# Editing a minibinder against a bacterial Gfo/Idh/MocA family protein

The starting design was a helical minibinder of 73 residues that rested its first helix against the target, a bacterial protein of the Gfo/Idh/MocA family. All structures and binding effects described here were computed rather than measured, and may be mistaken.

Target sequence: MKLAIIGLGVMGKNHYTELKKENINLYCFDIVKADFLSKDDNFYLDLDELIKNDLDAAIIATPTKFHFDIFVKIHKKVKNILIEKPLSFNLEQAYKIKELAKNNNVCVGFCERFNPVSLAFKELLKENEEILYAKFIRASSYPARISDVGVDMDLSVHDIDLANFFGIKSTFEISKNYKNNLCSSIKLNSNKLDILASWEFNCKIRRAFINTNLASYELDFLNSKLFKNNEEIKITLSSSLKQEHKAFINLIKTNNMGFLANIDDAIYTQELLS

Starting binder sequence: SLKSALESVIQKLLNYKDEGDEDILEDIKENIKDFDDDLKELVEQAIKAIKDGNFDEFEEILEKLLEEVEKQE

Backbone model:
């Protein structure tokens, strides 16, 4: 299996380090050779030369602004493509990726789907179990670092995608607060799904409360705990990135997306916030 | 319980390794404040191994932390 990692920044390094342990032939690209690569690694400065290697798959882990141009360059040569979130810089590019991807298996790196709490909850849901109401809260104080984006693009994207992953989509009434011209709090409200993301809290909260026709659940993503009808459910500890890679390897072998987010999932999230 | 707290910290170490998010590191440091000195040291060594990119050492420390979980009720 020949797999490319395109972009060797923080996430590119994380992909490399985890996948290096697998029985996979890695092909790496960046504009500058990363110092964490071994001497025997297949490294390229030219993307056109990289894609000549009959690649089975590629991971695009570059800055967002390059996602579209890289996809356009590689999609005719590489069938299986994981694009780190967000799918693209804007909606226009996202729609064009969808049009171009007719003969591709494209997934988007919403790694929170593979959070052990998310996986455990997904496994508990019965085929006939319907979510009647869910509320997601992702809150903290203001980040110490300067953020280029508001809390809507930084935090709410995770819970919008997780709700979709759990089988809930909606249209919303959206309310926002602002501080220093950035979104500081966002509420997405509907009859069956409420999502709050905020930097205006004095503590961290990363929780979901989910009521179905069969049970009530509390998901605590911060402390990795799951409750069903107030009884703690034991979860298996795991690396979210390792589980995402297992799903991507399975996609390459079987054409089955499994739990991976597809282009439509990514567009859904991006449209809600645009 | 100590078992539940230790499992939460182990998962946060895995998340920190996967994401490199310093906010996760702050959460880990807060959660270990009441751990005994031996457990605190193991967690600090795991953090150092992640920062140093010493993946083999991190896996060894992770195994030790999982053994400590097995000892708890």
């Amino acid at each position: 299996m020949k797999l490319a990692i395109i972009g060797l920044g923080v996430m590119g390094k994380n992909h490399y380090t985890e996948l290096k342990k697998e029985n996979i032939n890695l092909y790496c690209f960046d504009i500058v050779k990363a110092d964490f690569l071994s001497k025997d690694d297949n490294f390229y400065l030219d993307l056109d030369e990289l894609i000549k290697n009959d690649l089975d798959a590629a991971i695009i882990a570059t800055p967002t602004k390059f996602h579209f141009d890289i996809f356009v360059k590689i999609h005719k040569k590489v069938k299986n493509i994981l694009i780190e979130k967000p799918l693209s810089f804007n909606l226009e590019q996202a729609y064009k990726i969808k049009e171009l991807a007719k003969n591709n298996n494209v997934c988007v790196g919403f790694c929170e789907r593979f959070n052990p709490v998310s996986l455990a909850f997904k496994e508990l849901l019965k085929e006939n179990e319907e979510i009647l109401y869910a509320k997601f809260i992702r809150a903290s104080s203001y980040p110490a670092r300067i953020s280029d984006v508001g809390v809507d693009m930084d935090l709410s994207v995770h819970d919008i995608d997780l709700a979709n992953f759990f089988g809930i989509k909606s249209t919303f009434e959206i309310s926002k607060n602002y501080k220093n011209n950035l979104c500081s709090s966002i509420k997405l409200n509907s009859n069956k799904l409420d999502i709050l993301a905020s930097w205006e809290f004095n503590c961290k909260i990363r929780r979901a409360f989910i009521n179905t026709n069969l049970a009530s659940y509390e998901l605590d993503f911060l402390n990795s705990k799951l409750f069903k009808n107030n009884e703690e459910i034991k979860i298996t500890l795991s690396s979210s990135l390792k589980q995402e890679h297992k799903a991507f390897i399975n996609l390459i072998k079987t054409n089955n997306m499994g739990f991976l987010a597809n282009i439509d999932d990514a567009i859904y999230t991006q449209e809600l916030l645009s | 319980s100590l078992k539940s707290a230790l499992e939460s910290v182990i998962q946060k170490l895995l998340n920190y390794k996967d994401e490199g998010d310093e906010d996760i590191l702050e959460d880990i440091k807060e959660n270990i404040k009441d751990f005994d000195d031996d457990l605190k040291e193991l967690v600090e060594q795991a953090i150092k191994a992640i920062k140093d990119g010493n993946f083999d050492e991190f896996e060894e420390i992770l195994e030790k932390l999982l053994e400590e979980v097995e000892k708890q009720e």

Along helix 1, binder residues Glu7, Ile10, Gln11 and Leu14 lay against the target loop carrying Lys234, Leu237 and Ser238. Binder Asp18 hydrogen bonded to target Ser239 and to the backbone of the following residues, Ser240 and Leu241. Elsewhere, binder Asp27 in helix 2 formed a salt bridge with target Lys204, and binder Phe55 in helix 4 leaned on target Thr17.

## 1. Phe55Asn

Phe55Asn was likely a wash for predicted binding. The phenyl ring had rested on target Thr17, whereas the smaller, polar asparagine lay against target Lys21. An aromatic group was apparently dispensable here. The starting design remained the current lead.

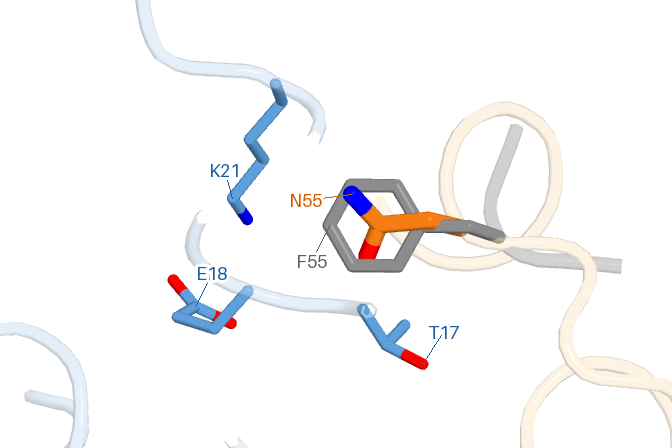
Phe55Asn near target Thr17, Glu18 and Lys21, with the old side chain in gray, the new one in orange and target residues in blue. Each close-up shows one of several predicted models, with close polar atoms joined by dashes; the text follows the consensus of the predictions, so the two can differ.

## 2. Glu7Arg

The next candidate carried Glu7Arg. Predicted verdict: a gain. In helix 1, glutamate had formed a salt bridge with target Lys234 and touched Leu237. Arginine lay against both, despite sharing the lysine's charge, and hydrogen bonded to the backbone of target Ile235. Its long side chain can donate hydrogen bonds to a backbone carbonyl, which may have outweighed the lost ion pair. The edit was carried forward.

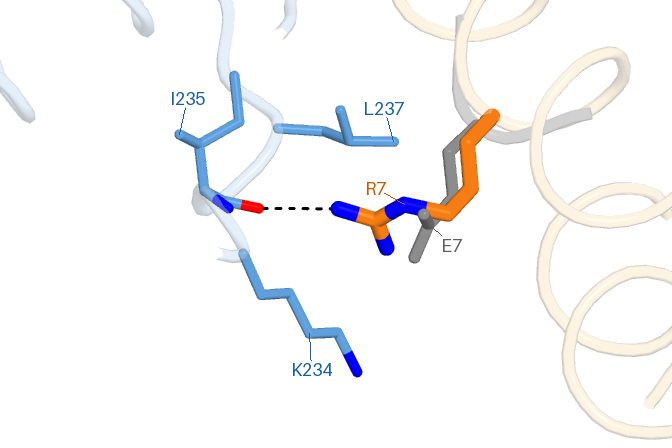
Glu7Arg beside target Lys234, Ile235 and Leu237.

## 3. Gln11Trp, Asp27Trp and Phe55Leu

When Gln11Trp, Asp27Trp and Phe55Leu were introduced into the current lead, predicted binding was greatly weakened. Binder Gln11 had fitted against target Pro116 and Ser224 while bonding to the Ser238 backbone. Binder Asp27 had paired with target Lys204, and binder Phe55 had touched target Thr17. The candidate could not be placed reliably, so its contacts were unknown. Substituting bulky rings for polar partners was a plausible cause, but no single edit could be blamed. None was kept.

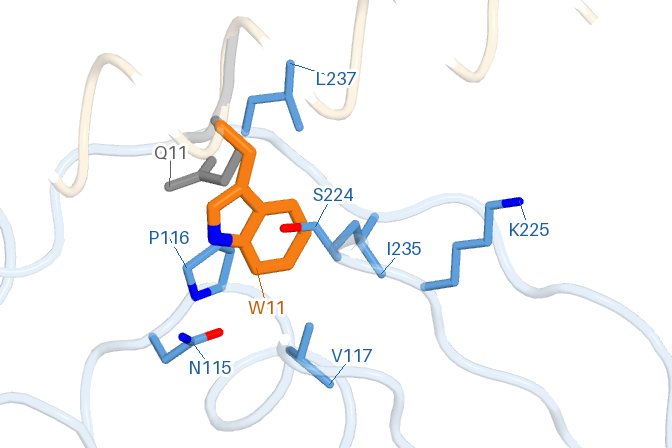
Gln11Trp, laid onto the earlier pose, among target residues including Pro116, Ser224 and Leu237.

## 4. Leu14Tyr

Leu14Tyr was likely an improvement in modelled binding. Leucine in helix 1 had reached only target Ser238, while tyrosine spread across Leu237, Ser238 and Ser239. Binder Lys17 also gained a hydrogen bond to target Ser239. The broad, flat ring probably covered this loop better than the branched side chain had. This candidate became the current lead.

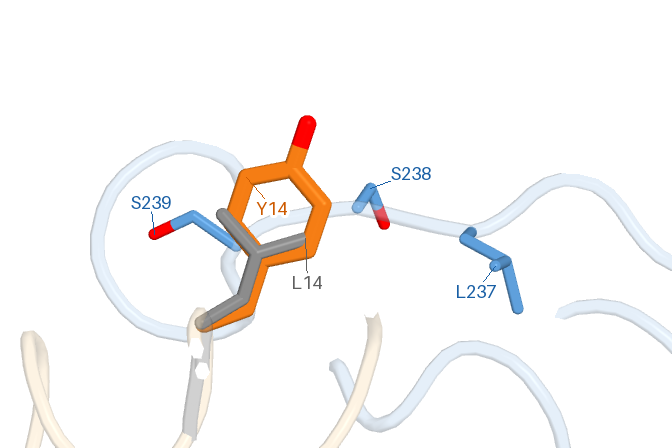
Leu14Tyr against target Leu237, Ser238 and Ser239.

## 5. Gly53Met and Phe55Thr

Gly53Met and Phe55Thr were assessed together, and the computed verdict was a gain. Glycine, in a binder loop, had only grazed target Thr17, but methionine reached target Lys13, Tyr16 and Phe36. Binder position 55 exchanged target Thr17 for Lys21, and binder Lys17 lost its bond to target Ser239. Flexible, nonpolar methionine suits aromatic neighbours, although its share of the gain was not isolated. Both edits were carried forward.

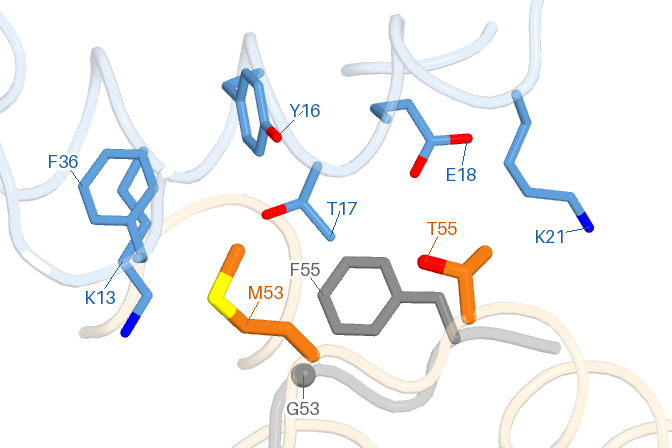
Gly53Met and Phe55Thr with target Lys13, Tyr16, Thr17, Lys21 and Phe36.

## 6. Asp18Ser, Gly20Leu and Glu70Gln

With Asp18Ser, Gly20Leu and Glu70Gln in the current lead, expected binding fell sharply, and no dependable pose emerged. Binder Asp18 had hydrogen bonded to target Asn14, Ser239, Ser240 and Leu241, whereas binder Gly20 and Glu70 had scarcely met the target. A carboxylate suits the exposed backbone amides where a helix begins, as one did at target Ser240. Its removal was therefore a likely cause, though crowding by the new leucine could not be excluded. The edits were dropped.

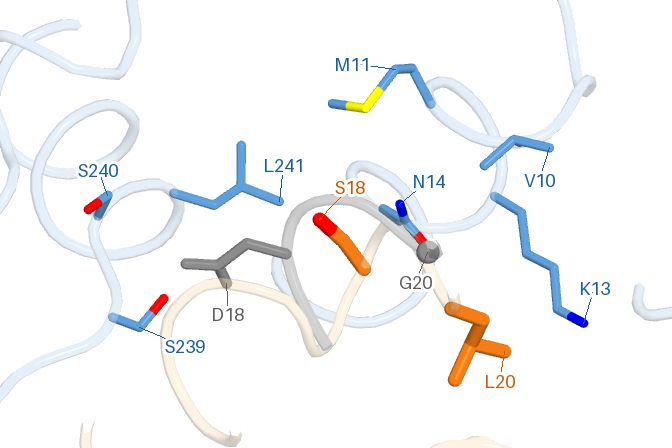
Asp18Ser and Gly20Leu, laid onto the earlier pose, near target Val10, Asn14, Ser239, Ser240 and Leu241.

## 7. Glu44Asn

Glu44Asn was predicted to be a wash. Neither side chain at this helix 3 position made lasting contact with the target, which probably explained the indifference. The current lead stood.

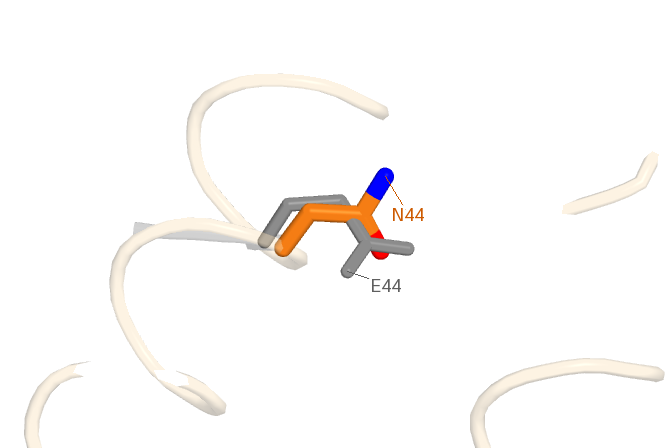
Glu44Asn, with no target residue close enough to be drawn.

## 8. Arg7His and Met53Leu

This candidate combined Arg7His and Met53Leu. Predicted verdict: neutral. Histidine still touched target Leu237 but bonded to the backbone of Ser224 instead of Ile235, and binder Gln11 gained contact with target Leu237. The new leucine retained target Lys13 while losing Tyr16 and Phe36. Either both replacements were adequate or their effects cancelled. Neither was adopted.

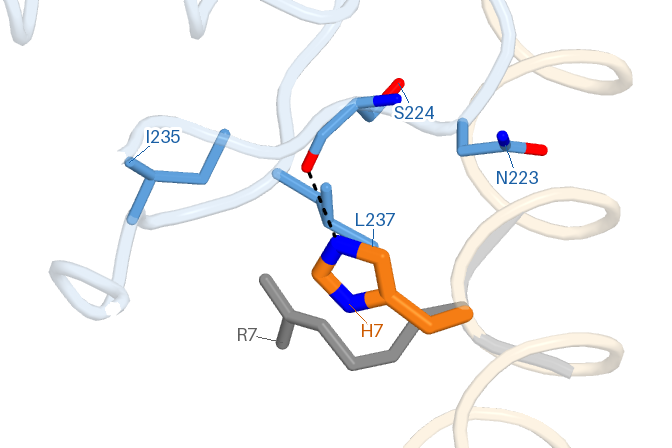
Arg7His among target Asn223, Ser224, Ile235 and Leu237.

## 9. Lys40Arg and Glu59Asp

When Lys40Arg and Glu59Asp were introduced, computed binding was left essentially unchanged. Binder position 40, in helix 3, had no persistent target partner before or after. In helix 4, aspartate preserved the salt bridge that glutamate had made with target Lys21. Both edits conserved charge, and neither was retained.

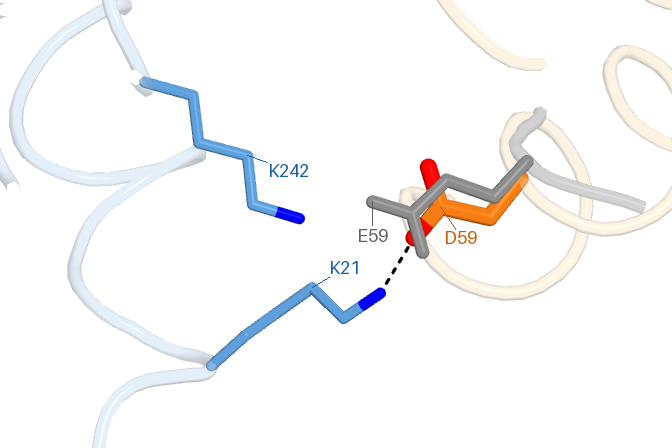
Glu59Asp near target Lys21 and Lys242.

## 10. Asn15Asp

Asn15Asp likely made little difference to predicted binding. Amide and acid alike only brushed target Ser240 from helix 1. A hydrogen bond appeared between binder Lys12 and the backbone of target Leu222, without evident benefit. The current lead was unchanged.

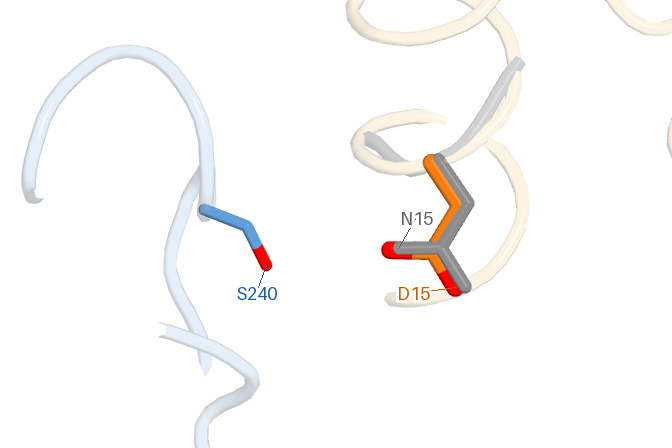
Asn15Asp beside target Ser240.

## 11. Arg7Glu, Tyr14Leu and Thr55Phe

Arg7Glu, Tyr14Leu and Thr55Phe restored three starting residues, and the predicted verdict was a large loss. Glutamate kept target Leu237 but lacked the bond to Ile235, leucine merely skimmed target Ser238 and Ser239, and phenylalanine settled on target Lys13, Asn14 and Thr17. The binder shifted. Its Asp18 lost a hydrogen bond to target Asn14 and its close fit against Ser239, although binder Lys12 and Lys17 found new hydrogen bonds. The result supported the value of the replaced residues as a group, and all three stayed in the current lead.

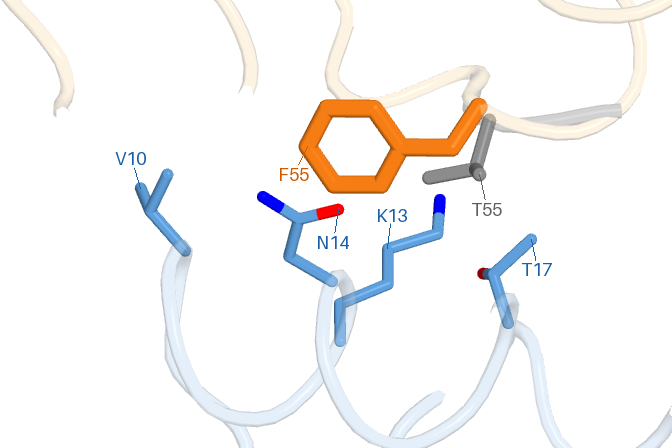
Thr55Phe near target Val10, Lys13, Asn14 and Thr17, with the old binder laid onto the new pose.

## 12. Ser8His

When Ser8His was placed in helix 1, modelled binding was weakened. Serine had bonded to the backbone of target Leu222 and nestled against Asn223, while histidine hardly engaged either. Binder Lys12 picked up a bond to that backbone, but binder Asp27 lost its salt bridge with target Lys204. The ring may have been too large for a site that suited a small hydroxyl. The edit was discarded.

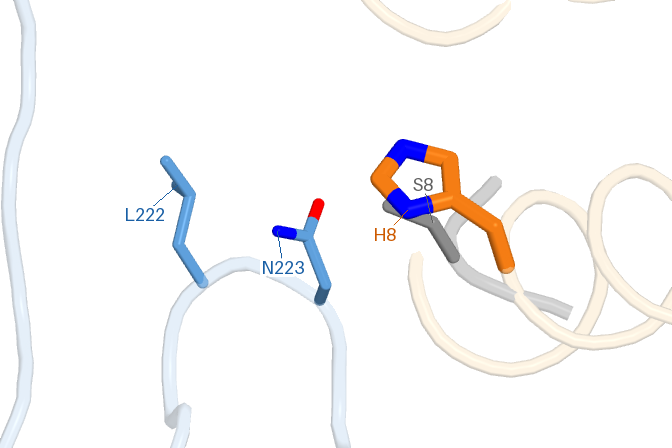
Ser8His beside target Leu222 and Asn223.

## 13. Glu59Lys

Glu59Lys was likely a setback for predicted affinity. Reversing the charge removed the salt bridge with target Lys21 and left the new lysine without a stable partner. Target Lys21 also lost contact with binder Thr55 and now lay near the similarly charged binder Lys17. The acid may thus have helped to position that target side chain, and it was retained.

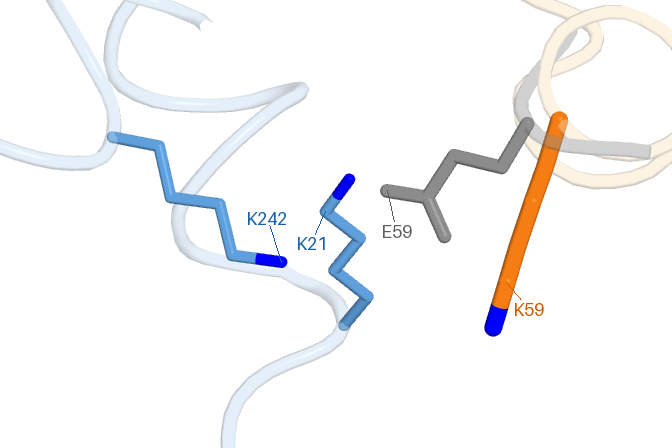
Glu59Lys near target Lys21 and Lys242.

## 14. Glu59Asp

Glu59Asp was assessed alone. Computed verdict: neutral. As in candidate 9, the shorter acid still paired with target Lys21, suggesting that charge mattered more than reach. The current lead kept its glutamate.

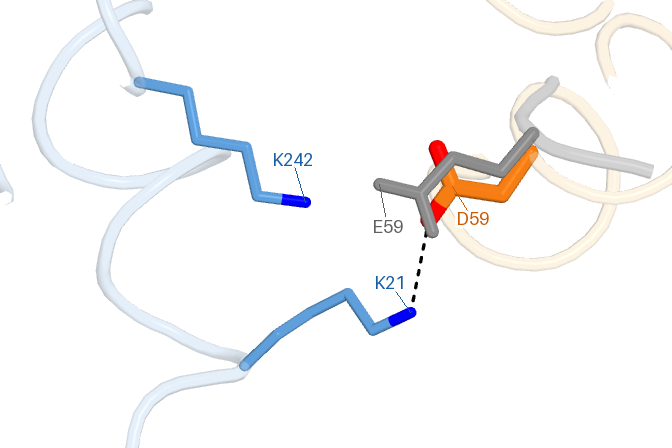
Glu59Asp with target Lys21 and Lys242.

## 15. Gly20Ser, Asp37Gly and Leu62Ile

When Gly20Ser, Asp37Gly and Leu62Ile were introduced, predicted binding improved. In the loop after helix 1, glycine had made only glancing contact with target Val10 and Asn14, whereas serine hydrogen bonded to Asn14. Binder positions 37 and 62, in helices 3 and 4, had no sustained target contact in either form. The new bond was the most visible explanation, but the edits were not tested separately. All three were carried forward.

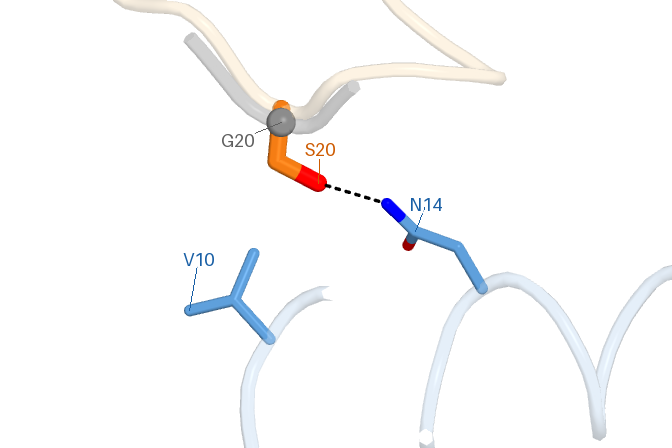
Gly20Ser beside target Val10 and Asn14.

## 16. Glu59Leu

Glu59Leu was predicted to be a severe setback. Leucine could not replace the salt bridge with target Lys21 and found no other lasting contact, again pointing to a need for negative charge. The contacts did not explain why it fared worse than lysine. The edit was rejected.

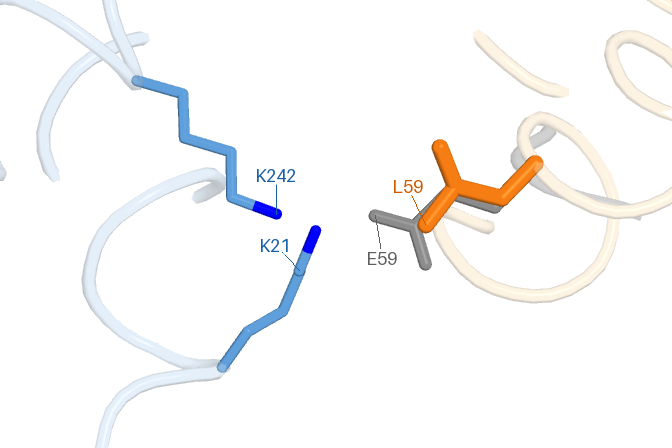
Glu59Leu near target Lys21 and Lys242.

## The final design and what the predictions favored

Candidate 15 was the best design overall, with far better predicted binding than the start. It carried Glu7Arg, Leu14Tyr, Gly20Ser, Asp37Gly, Gly53Met, Phe55Thr and Leu62Ile.

Final binder sequence: SLKSALRSVIQKLYNYKDESDEDILEDIKENIKDFDGDLKELVEQAIKAIKDMNTDEFEEIIEKLLEEVEKQE

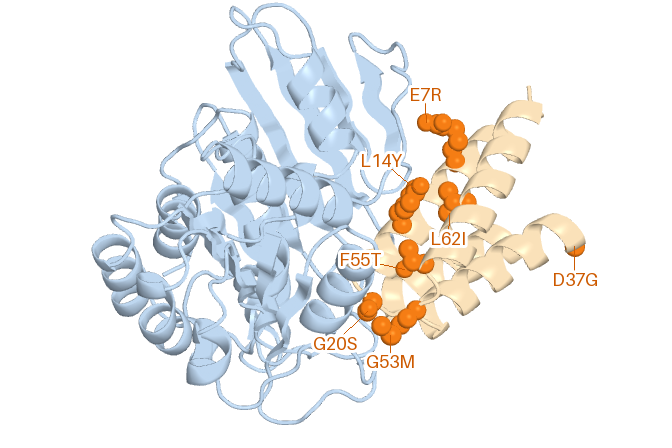
The whole final complex, with the target in pale blue, the binder in pale orange and side chains that differ from the start as orange spheres.

The predictions favored a first helix that combined hydrogen bonds to the target backbone with coverage of the target loop from Ile235 to Ser239. On the binder, that meant a hydrogen bond donor such as arginine at position 7, a small serine at 8 and a broad tyrosine ring at 14. Binder Gln11, Asp18 and Asp27 appeared worth preserving as polar anchors, although each was changed only alongside other edits.

Beyond that helix, the clearest preference was for an acid of either length at binder position 59, facing target Lys21. Grouped edits also favored serine at 20 beside target Asn14, a nonpolar side chain at 53 near target Lys13, Tyr16 and Phe36, and threonine at 55. The changes to avoid were a bulky ring at 8, a basic or nonpolar residue at 59, and combinations that stripped away the polar anchors.